An acyl carrier protein ferries growing acyl chains between enzymes, and the one targeted here, from Streptomyces, sets a binder two problems at once. Its surface is rich in acidic side chains, which call for positive charge or hydrogen bonds. Set among them are greasy and aromatic side chains, which call for close, water-excluding contact. A good binder has to satisfy both without letting one spoil the other.

The binder is a small helical protein that meets this surface with its first two helices. Each round below makes a swap in the current best design, called the parent, and asks whether the result should replace it. All structures and outcomes here come from computation; no laboratory experiment has tested them.

Target sequence: MKVKEFTLDDLVRILRECADQDVWTEIELGADIADEGFDSLGYDSLSLFNTLTRIENEFGVELSFDIVYTAATPGTLVKVVNEALPNKA

Starting binder sequence: SKKRLLKRIDRAADEANSTLDLLEDSATADNADDIMKKADLLLDIFTEKLDRRVASKDADVRKRKKKAIKKMRKRVEKLKDKLEKMAKANQ

Modelled complex:
């Protein structure tokens, strides 16, 4: 069974798809953003909601959208998504 | 400025509409109730964002904000009507 993990690189790609180009003009490509707050990156509840919806569609996961209020950083979101992946043995 | 505030309304609406497109595309009879809850949450988040980020005494800005919220509410209501029909068809 091909079981994929969800990586920070996957999340960065999706975040770039969700954002206005102006948001990412101050974030260097390849920078480690795992511990940066989403609000410091320019993402609010609406853009996080969009991000979660895109993750669900692409990876076939079901996420509790309480995450909009509880995931403070990209690193935290990566962990939460991996816990939801249907790859448990 | 007024132009910046109007752009904030438009950008938020575009983002919310994009999200509703994704929710609608993913909807099935089995997940219809979940999608309806997410659509309601999206409307609340959109409305709260506009109330917080587009505060102005300018009449045009206030009118555009109210119109955007009303339009988004109508869209969410239409999606929920569609989802309710999907859920009943599965009975």
């Amino acid at each position: 069974m091909k079981v994929k993990e969800f990586t920070l690189d996957d999340l960065v790609r999706i975040l770039r798809e969700c954002a206005d180009q102006d948001v990412w003009t101050e974030i260097e490509l390849g920078a480690d953003i795992a511990d940066e707050g989403f609000d410091s990156l320019g993402y609010d509840s609406l853009s996080l909601f969009n991000t979660l919806t895109r993750i669900e569609n692409e990876f076939g996961v079901e996420l509790s959208f309480d995450i909009v209020y509880t995931a403070a950083t990209p690193g935290t979101l990566v962990k939460v998504v991996n816990e939801a992946l249907p790859n448990k043995a | 400025s007024k132009k910046r505030l109007l752009k904030r309304i438009d950008r938020a609406a575009d983002e919310a509409n994009s999200t509703l497109d994704l929710l609608e595309d993913s909807a099935t009879a089995d997940n219809a109730d979940d999608i309806m809850k997410k659509a309601d949450l999206l409307l609340d988040i959109f409305t709260e964002k506009l109330d917080r980020r587009v505060a102005s005494k300018d009449a045009d800005v206030r009118k555009r904000k109210k119109k955007a919220i009303k339009k988004m509410r109508k869209r969410v209501e239409k999606l929920k009507d569609k989802l309710e029909k999907m859920a009943k068809a599965n009975q």

In the starting model, binder helix 1 places Arg11, Glu15, Thr19, Leu22 and Leu23 against the target. Helix 2 adds Leu41, Leu42 and Ile45 around the target's Phe49, while its Lys38 and Lys49 form salt bridges with target Glu56 and Asp44.

## Round 1: E15Q

Binder Glu15, in helix 1, rests against the target's Leu46 and Ser47, but its negative charge sits near the target's Asp44. E15Q keeps nearly the same size and removes the charge.

The calculation sees no real difference, so the parent stays. Gln15 hydrogen-bonds to the backbone of target Cys18 and keeps its neighbors Leu46 and Ser47, adding Asn50. Relieving a like-charge clash looks sensible, yet these contacts do not explain why it brings no predicted gain.

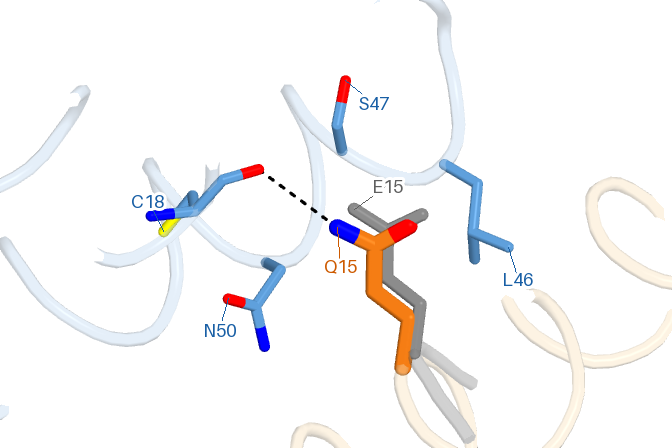
Close-up of E15Q, with the old side chain gray, the new one orange, and the target's Cys18, Leu46, Ser47 and Asn50 blue. These views use one predicted model apiece and draw its polar contacts as dashes; some don't hold up in repeat predictions, and the text doesn't count them.

## Round 2: A16W + L22Y

Both swaps are in helix 1. Ala16 only grazes target Leu46, while Leu22 lies against target Thr53 and Arg54. Each gives way to a large aromatic residue.

The pair is expected to be a much weaker binder, and the parent stays. Trp16 does reach Leu46, and Tyr22 touches Thr53 and Asn57, but binder Leu23 loses its contact with Thr53 and Glu15 its contact with Ser47. The added bulk probably disturbs the neighboring fit. Which swap does more harm cannot be told from the pair.

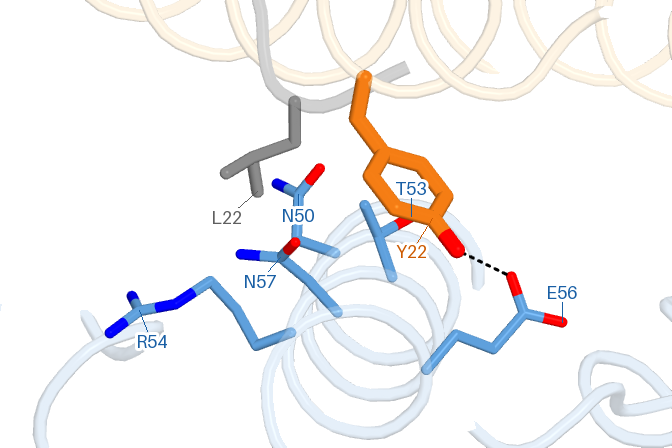
Close-up of L22Y, with the target's Asn50, Thr53, Arg54, Glu56 and Asn57.

## Round 3: R11N

Arg11, in helix 1, forms salt bridges with target Asp20 and Asp22. R11N replaces this long, positive side chain with a short, neutral one.

The predicted effect is close to nil, and the parent is kept. Asn11 makes no lasting contact with the target, so the salt bridges vanish without a visible penalty. Perhaps they were worth little to begin with, since charged groups at a surface must give up water to pair.

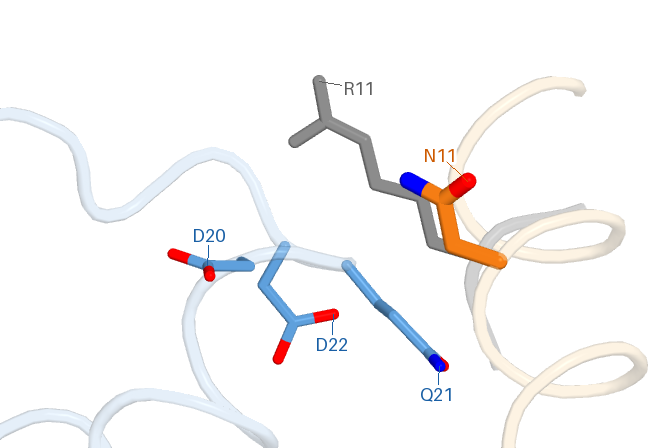
Close-up of R11N, with the target's Asp20, Gln21 and Asp22.

## Round 4: S26L

Ser26, toward the end of helix 1, has only a glancing contact with target Asn57. S26L offers a larger, greasy side chain in its place.

This is neither a better nor a poorer predicted binder, so the parent remains. Leu26 now lies against target Glu56 and Asn57, and binder Lys38 gains a hydrogen bond to the backbone of Leu63. The extra contact may count for little because both of Leu26's new neighbors are polar.

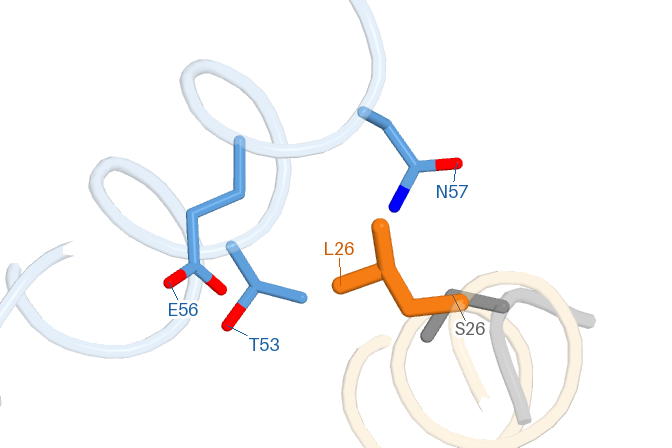
Close-up of S26L, with the target's Thr53, Glu56 and Asn57.

## Round 5: T19A

Thr19, midway along helix 1, touches target Phe49 and hydrogen-bonds to target Asn50. T19A trims it to a single methyl group and gives up that side chain's hydrogen bond.

The swap is favored by the calculation, and T19A is carried forward in the new parent. Ala19 still sits against Phe49, Lys38 gains a hydrogen bond to the backbone of Leu63, and Glu15 moves out of range of Asp44's charge. A likely reason is that the smaller side chain suits a tight spot beside Phe49.

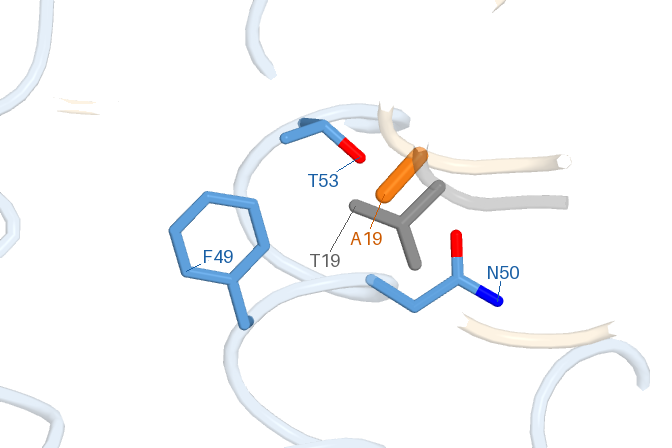
Close-up of T19A, with the target's Phe49, Asn50 and Thr53.

## Round 6: A19Y

The same position is tested again. Ala19 now touches only Phe49, and A19Y puts a large aromatic ring there, which could in principle stack with that phenylalanine.

It is a poorer predicted binder, and the parent with Ala19 stays. Tyr19 gathers more neighbors, touching Leu46, Phe49 and Asn50. In exchange, Arg11 loses its salt bridge with Asp20, Leu22 its contact with Arg54, and Leu23 its contact with Thr53. The ring is probably too bulky for the space.

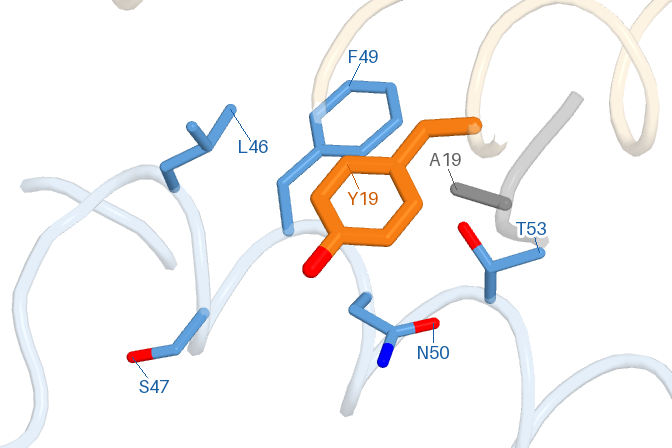
Close-up of A19Y, with the target's Leu46, Ser47, Phe49, Asn50 and Thr53.

## Round 7: I45L

Ile45, in helix 2, nestles against target Ser45, Leu46 and Phe49. I45L keeps the size and greasiness and changes only where the side chain branches.

The calculation rates the two about equal, and the parent is unchanged. Leu45 touches the same three target residues. That fits the chemistry: two similar hydrophobic side chains seem to serve this patch equally well.

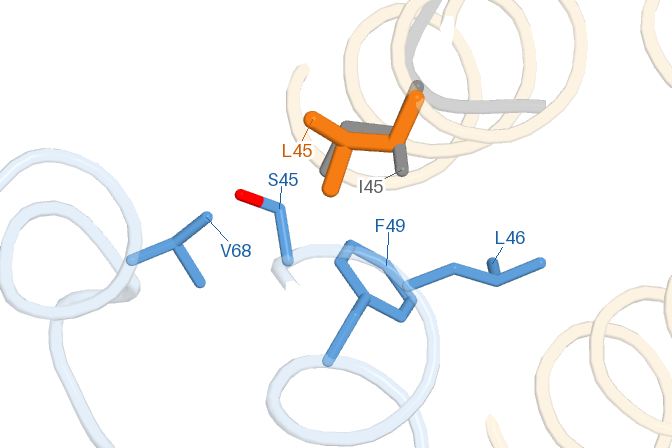
Close-up of I45L, with the target's Ser45, Leu46, Phe49 and Val68.

## Round 8: E15Q + L22N

E15Q returns, now beside Ala19 and joined by a second swap in helix 1. In this parent Glu15 touches only Leu46, and Leu22 lies against Thr53, Arg54 and Asn57. L22N trades a greasy side chain for a polar one.

The pair is expected to help, and both swaps are carried forward. Gln15 hydrogen-bonds to the backbone of Cys18 and touches Asp20, Leu46 and Ser47. Asn22 hydrogen-bonds to Thr53 while staying against Thr53 and Arg54, and binder Ser18 gains a hydrogen bond to Asn50. Polar side chains plausibly suit these polar neighbors, but the gain belongs to the pair. E15Q alone made no difference in the starting design, and L22N has not been tried alone.

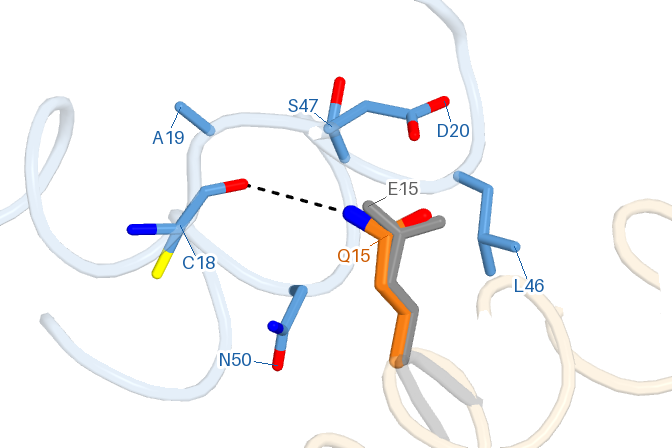
Close-up of E15Q, with the target's Cys18, Ala19, Asp20, Leu46, Ser47 and Asn50.

## Round 9: A19I

In the new parent, Ala19 touches Phe49 and Asn50, and its backbone hydrogen-bonds to Asn50. A19I adds greasy bulk facing the aromatic ring.

The predicted effect is strongly negative, and the parent stays. Ile19 keeps both neighbors, but the backbone hydrogen bond is gone, as are those from Ser18 to Asn50 and from Asn22 to Thr53. Size again looks like the trouble: a hydrophobic side chain beside a hydrophobic partner still needs room.

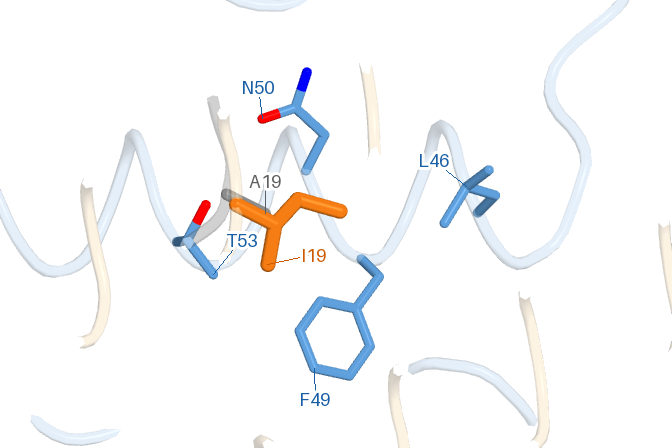
Close-up of A19I, with the target's Leu46, Phe49, Asn50 and Thr53.

## Round 10: R8W + S18Y

Arg8, near the start of helix 1, forms a salt bridge with target Asp22. Ser18 hydrogen-bonds to Asn50. Both become large aromatics.

Together they are expected to hurt, and neither is kept. Trp8 finds no stable partner on the target, and Tyr18 rests on Arg54, where Asn22 loses its own contact. Losing a positive charge opposite an aspartate may contribute, though the pair does not show how the harm divides.

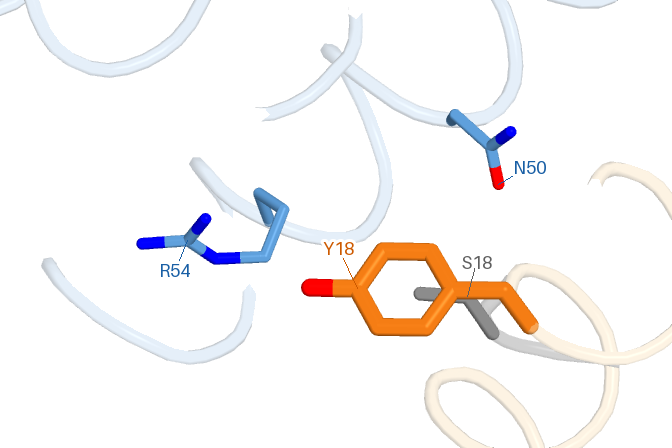
Close-up of S18Y, with the target's Asn50 and Arg54.

## Round 11: L42M

Leu42, in helix 2, sits against target Phe49. L42M substitutes a longer, more flexible hydrophobic side chain.

No meaningful change is predicted, and the parent holds. Met42 still touches Phe49, though neighboring Leu41 loses Tyr69. Both residues are greasy and similar in size, which probably explains the tie.

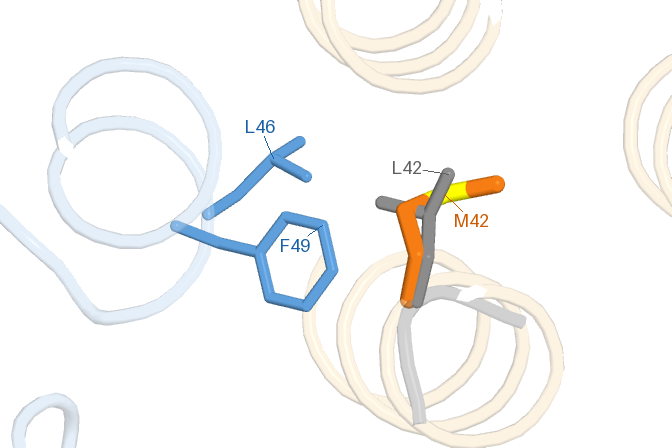
Close-up of L42M, with the target's Leu46 and Phe49.

## Round 12: R8F + N22K

Arg8 again gives up its salt bridge with Asp22, this time for phenylalanine. Asn22, which hydrogen-bonds to Thr53 and lies against Thr53 and Arg54, becomes a lysine.

The double swap is disfavored by the calculation, so the parent stays. Phe8 makes no lasting contact. Lys22 touches Thr53 and Asn57, without the hydrogen bond. One plausible cost is placing a positive lysine near the target's positive Arg54, another is the lost charge at position 8; the pair cannot separate them.

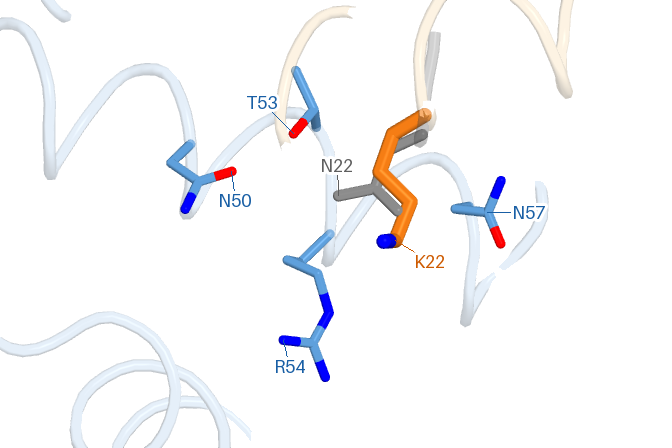
Close-up of N22K, with the target's Asn50, Thr53, Arg54 and Asn57.

## Round 13: A19I + L23F

A19I is back, now with a neighbor altered too. Ala19 has its contacts with Phe49 and Asn50 and its backbone hydrogen bond to Asn50; Leu23 touches Phe49 and Thr53. L23F enlarges that second side chain.

This is a far poorer predicted binder, and the parent is retained. Ile19 keeps Phe49 and Asn50 without the backbone hydrogen bond, Phe23 keeps only Phe49, and Gln15 loses its hydrogen bond to Cys18. Since A19I alone was already strongly disfavored, this result says little about L23F.

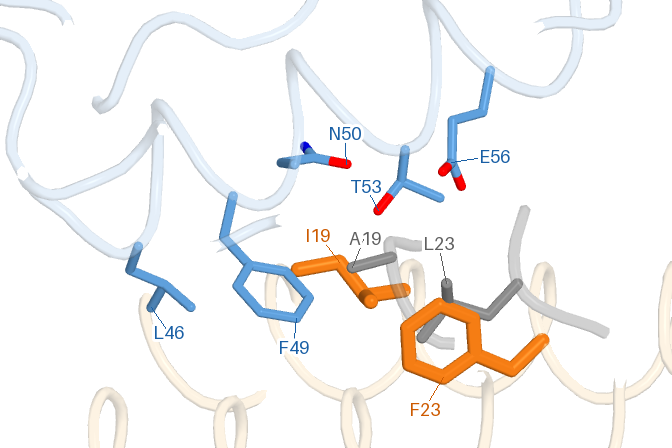
Close-up of A19I + L23F, with the target's Leu46, Phe49, Asn50, Thr53 and Glu56.

## Round 14: A19Q

Ala19 still pairs its backbone with Asn50 while touching Phe49 and Asn50. A19Q offers a longer, polar side chain that could form hydrogen bonds of its own.

It is expected to be a weaker binder, and Ala19 stays. Gln19 does hydrogen-bond to Asn50 and keeps both neighbors, but Gln15 loses Cys18 and Ser47, and Ser18 loses Asn50. One new hydrogen bond apparently does not pay for the added size.

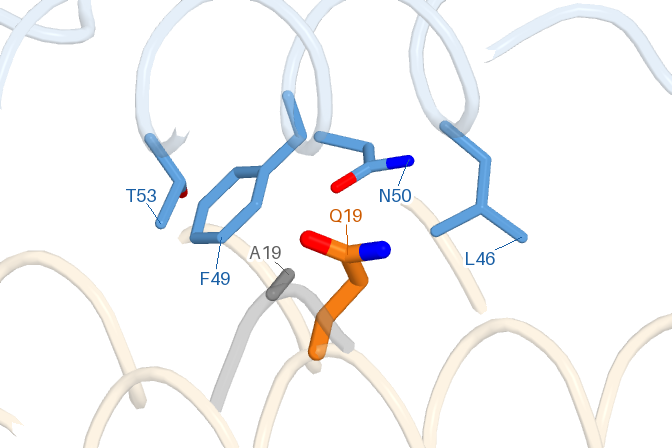
Close-up of A19Q, with the target's Leu46, Phe49, Asn50 and Thr53.

## Round 15: A12G

Ala12, in helix 1, just brushes target Leu46. A12G removes its methyl group.

The prediction hardly moves, and the parent stays. Gly12 has the same faint contact with Leu46. Glycine generally makes helices less stable, but no such cost shows here; a position this lightly engaged seems to have little influence.

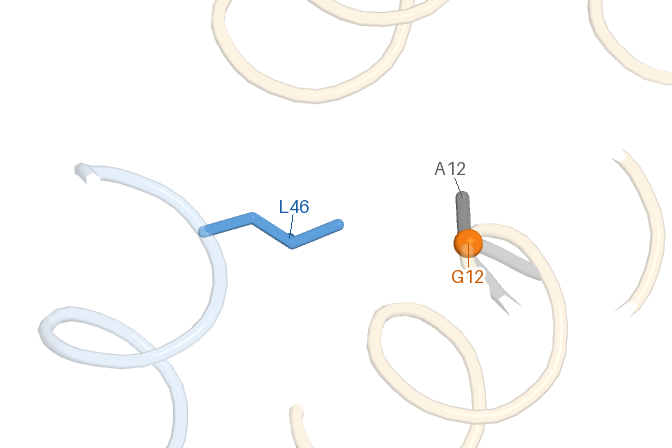
Close-up of A12G, with the target's Leu46.

## Round 16: S18R

Ser18 hydrogen-bonds to target Asn50. S18R replaces it with a long, positively charged side chain.

The two designs come out about level, so Ser18 is kept. Arg18 only skims Asn50, and the hydrogen bond is gone. That bond may therefore be worth little by itself.

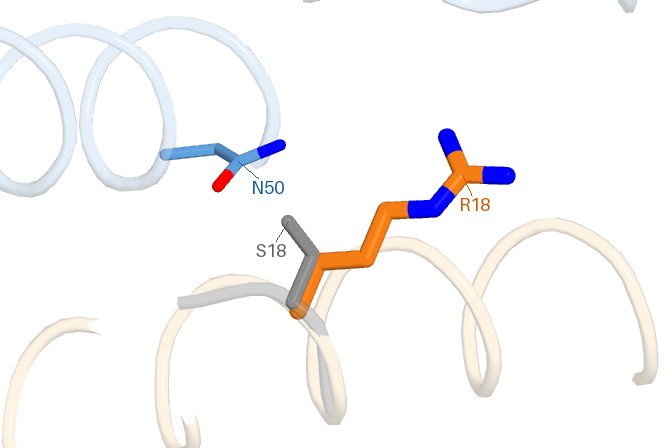
Close-up of S18R, with the target's Asn50.

## Round 17: A19Y

The tyrosine swap is repeated in the current parent, which carries Gln15 and Asn22. Ala19 again starts with Phe49, Asn50 and its backbone hydrogen bond.

The predicted effect is negative once more, and the parent stays. Tyr19 touches Leu46, Phe49 and Asn50, while Gln15 loses its hydrogen bond to Cys18 and Ser18 its bond to Asn50. The changed surroundings do not rescue the ring, consistent with a shortage of space.

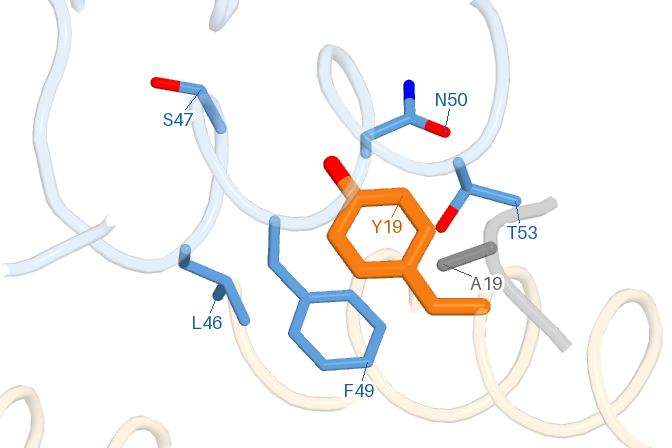
Close-up of A19Y, with the target's Leu46, Ser47, Phe49, Asn50 and Thr53.

## Round 18: A19E

Ala19, with the same contacts as before, becomes a glutamate: longer, and negatively charged.

The calculation disfavors it heavily, and the parent remains. Glu19 hydrogen-bonds to Thr53 and still touches Phe49 and Asn50, yet the hydrogen bonds from Gln15 and Ser18 disappear. Size is the likely common problem at this position, and negative charge near an acidic target may add to it.

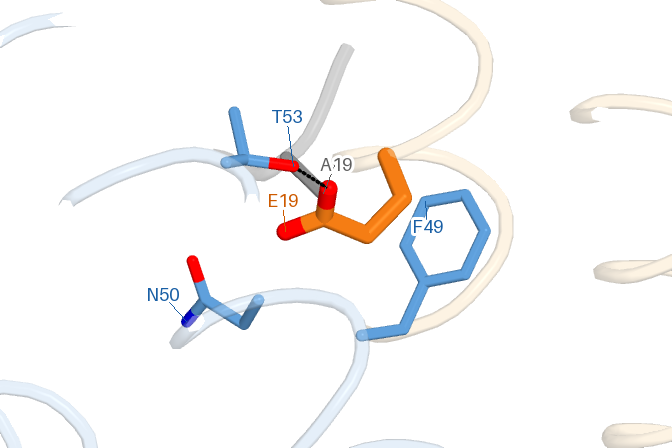
Close-up of A19E, with the target's Phe49, Asn50 and Thr53.

## Round 19: R11N

R11N was neutral in the starting design and is now tried in the current parent, where Arg11 forms a salt bridge with Asp22 alone.

This time it is a better predicted binder, and R11N is carried forward. Asn11 settles against target Gln21, and Lys49 regains its contact with Asp44. Arg8 still pairs with Asp22, so that charge remains answered, but the contacts do not fully explain the gain.

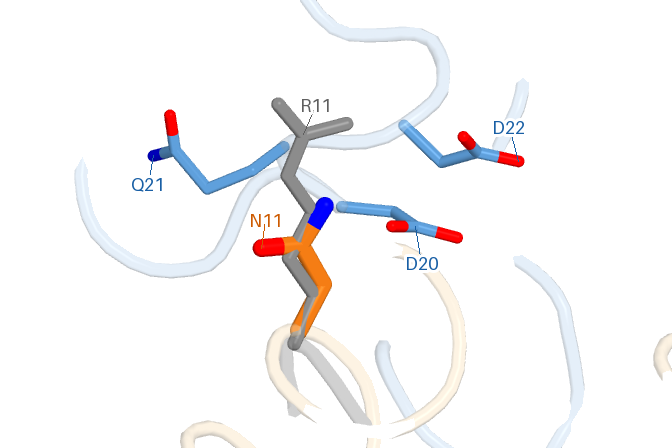
Close-up of R11N, with the target's Asp20, Gln21 and Asp22.

## What this target wants

The overall best is the design from round 19, which carries R11N, E15Q, T19A and L22N. It is expected to be a far stronger binder than the start, and its modelled interface is a confident one.

Final binder sequence: SKKRLLKRIDNAADQANSALDNLEDSATADNADDIMKKADLLLDIFTEKLDRRVASKDADVRKRKKKAIKKMRKRVEKLKDKLEKMAKANQ

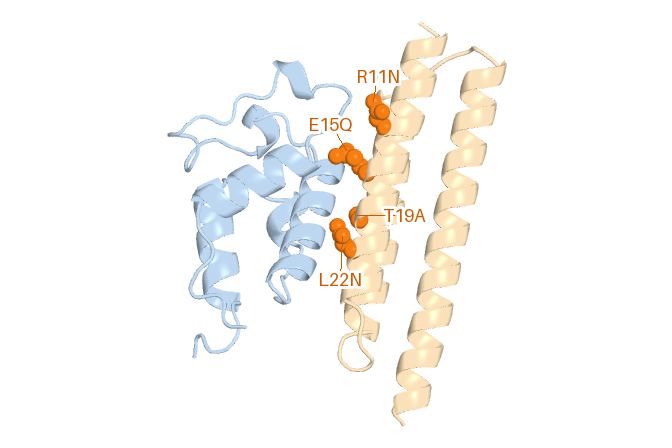
The whole final complex, with the target pale blue, the binder pale orange, and the side chains that differ from the start shown as orange spheres.

The clearest lesson concerns binder position 19, against target Phe49 and Asn50. The predictions favor alanine: threonine, tyrosine, isoleucine, glutamine and glutamate all do worse, whether greasy, polar or charged. Avoid bulk there, even when it brings a new contact.

Around Phe49, helix 2 wants hydrophobic side chains at positions 41, 42 and 45. Leucine or methionine serves at 42, and isoleucine or leucine at 45. Leu23 completes this greasy core from helix 1; its one replacement was tested only alongside a harmful swap.

At the polar edge, Gln15 and Asn22 are favored as a pair, reaching Cys18 and Thr53. Large or charged replacements at 22 appear only in disfavored pairs, so the warning against them is tentative. Positions 12, 18 and 26 tolerate the single swaps tried, although tyrosine at 18 belongs to a disfavored pair.

For the acidic patches, the model uses Arg8 with Asp22, Lys38 with Glu56, and Lys49 with Asp20 and Asp44. Aromatic replacements of Arg8 fare poorly, but always with a partner swap; the lysines are untested. Positive charge is not needed everywhere, since Asn11 does at least as well as arginine. Binder Asp34 still sits near target Glu56 and Glu62, an unfavorable pairing of like charges that no round addresses.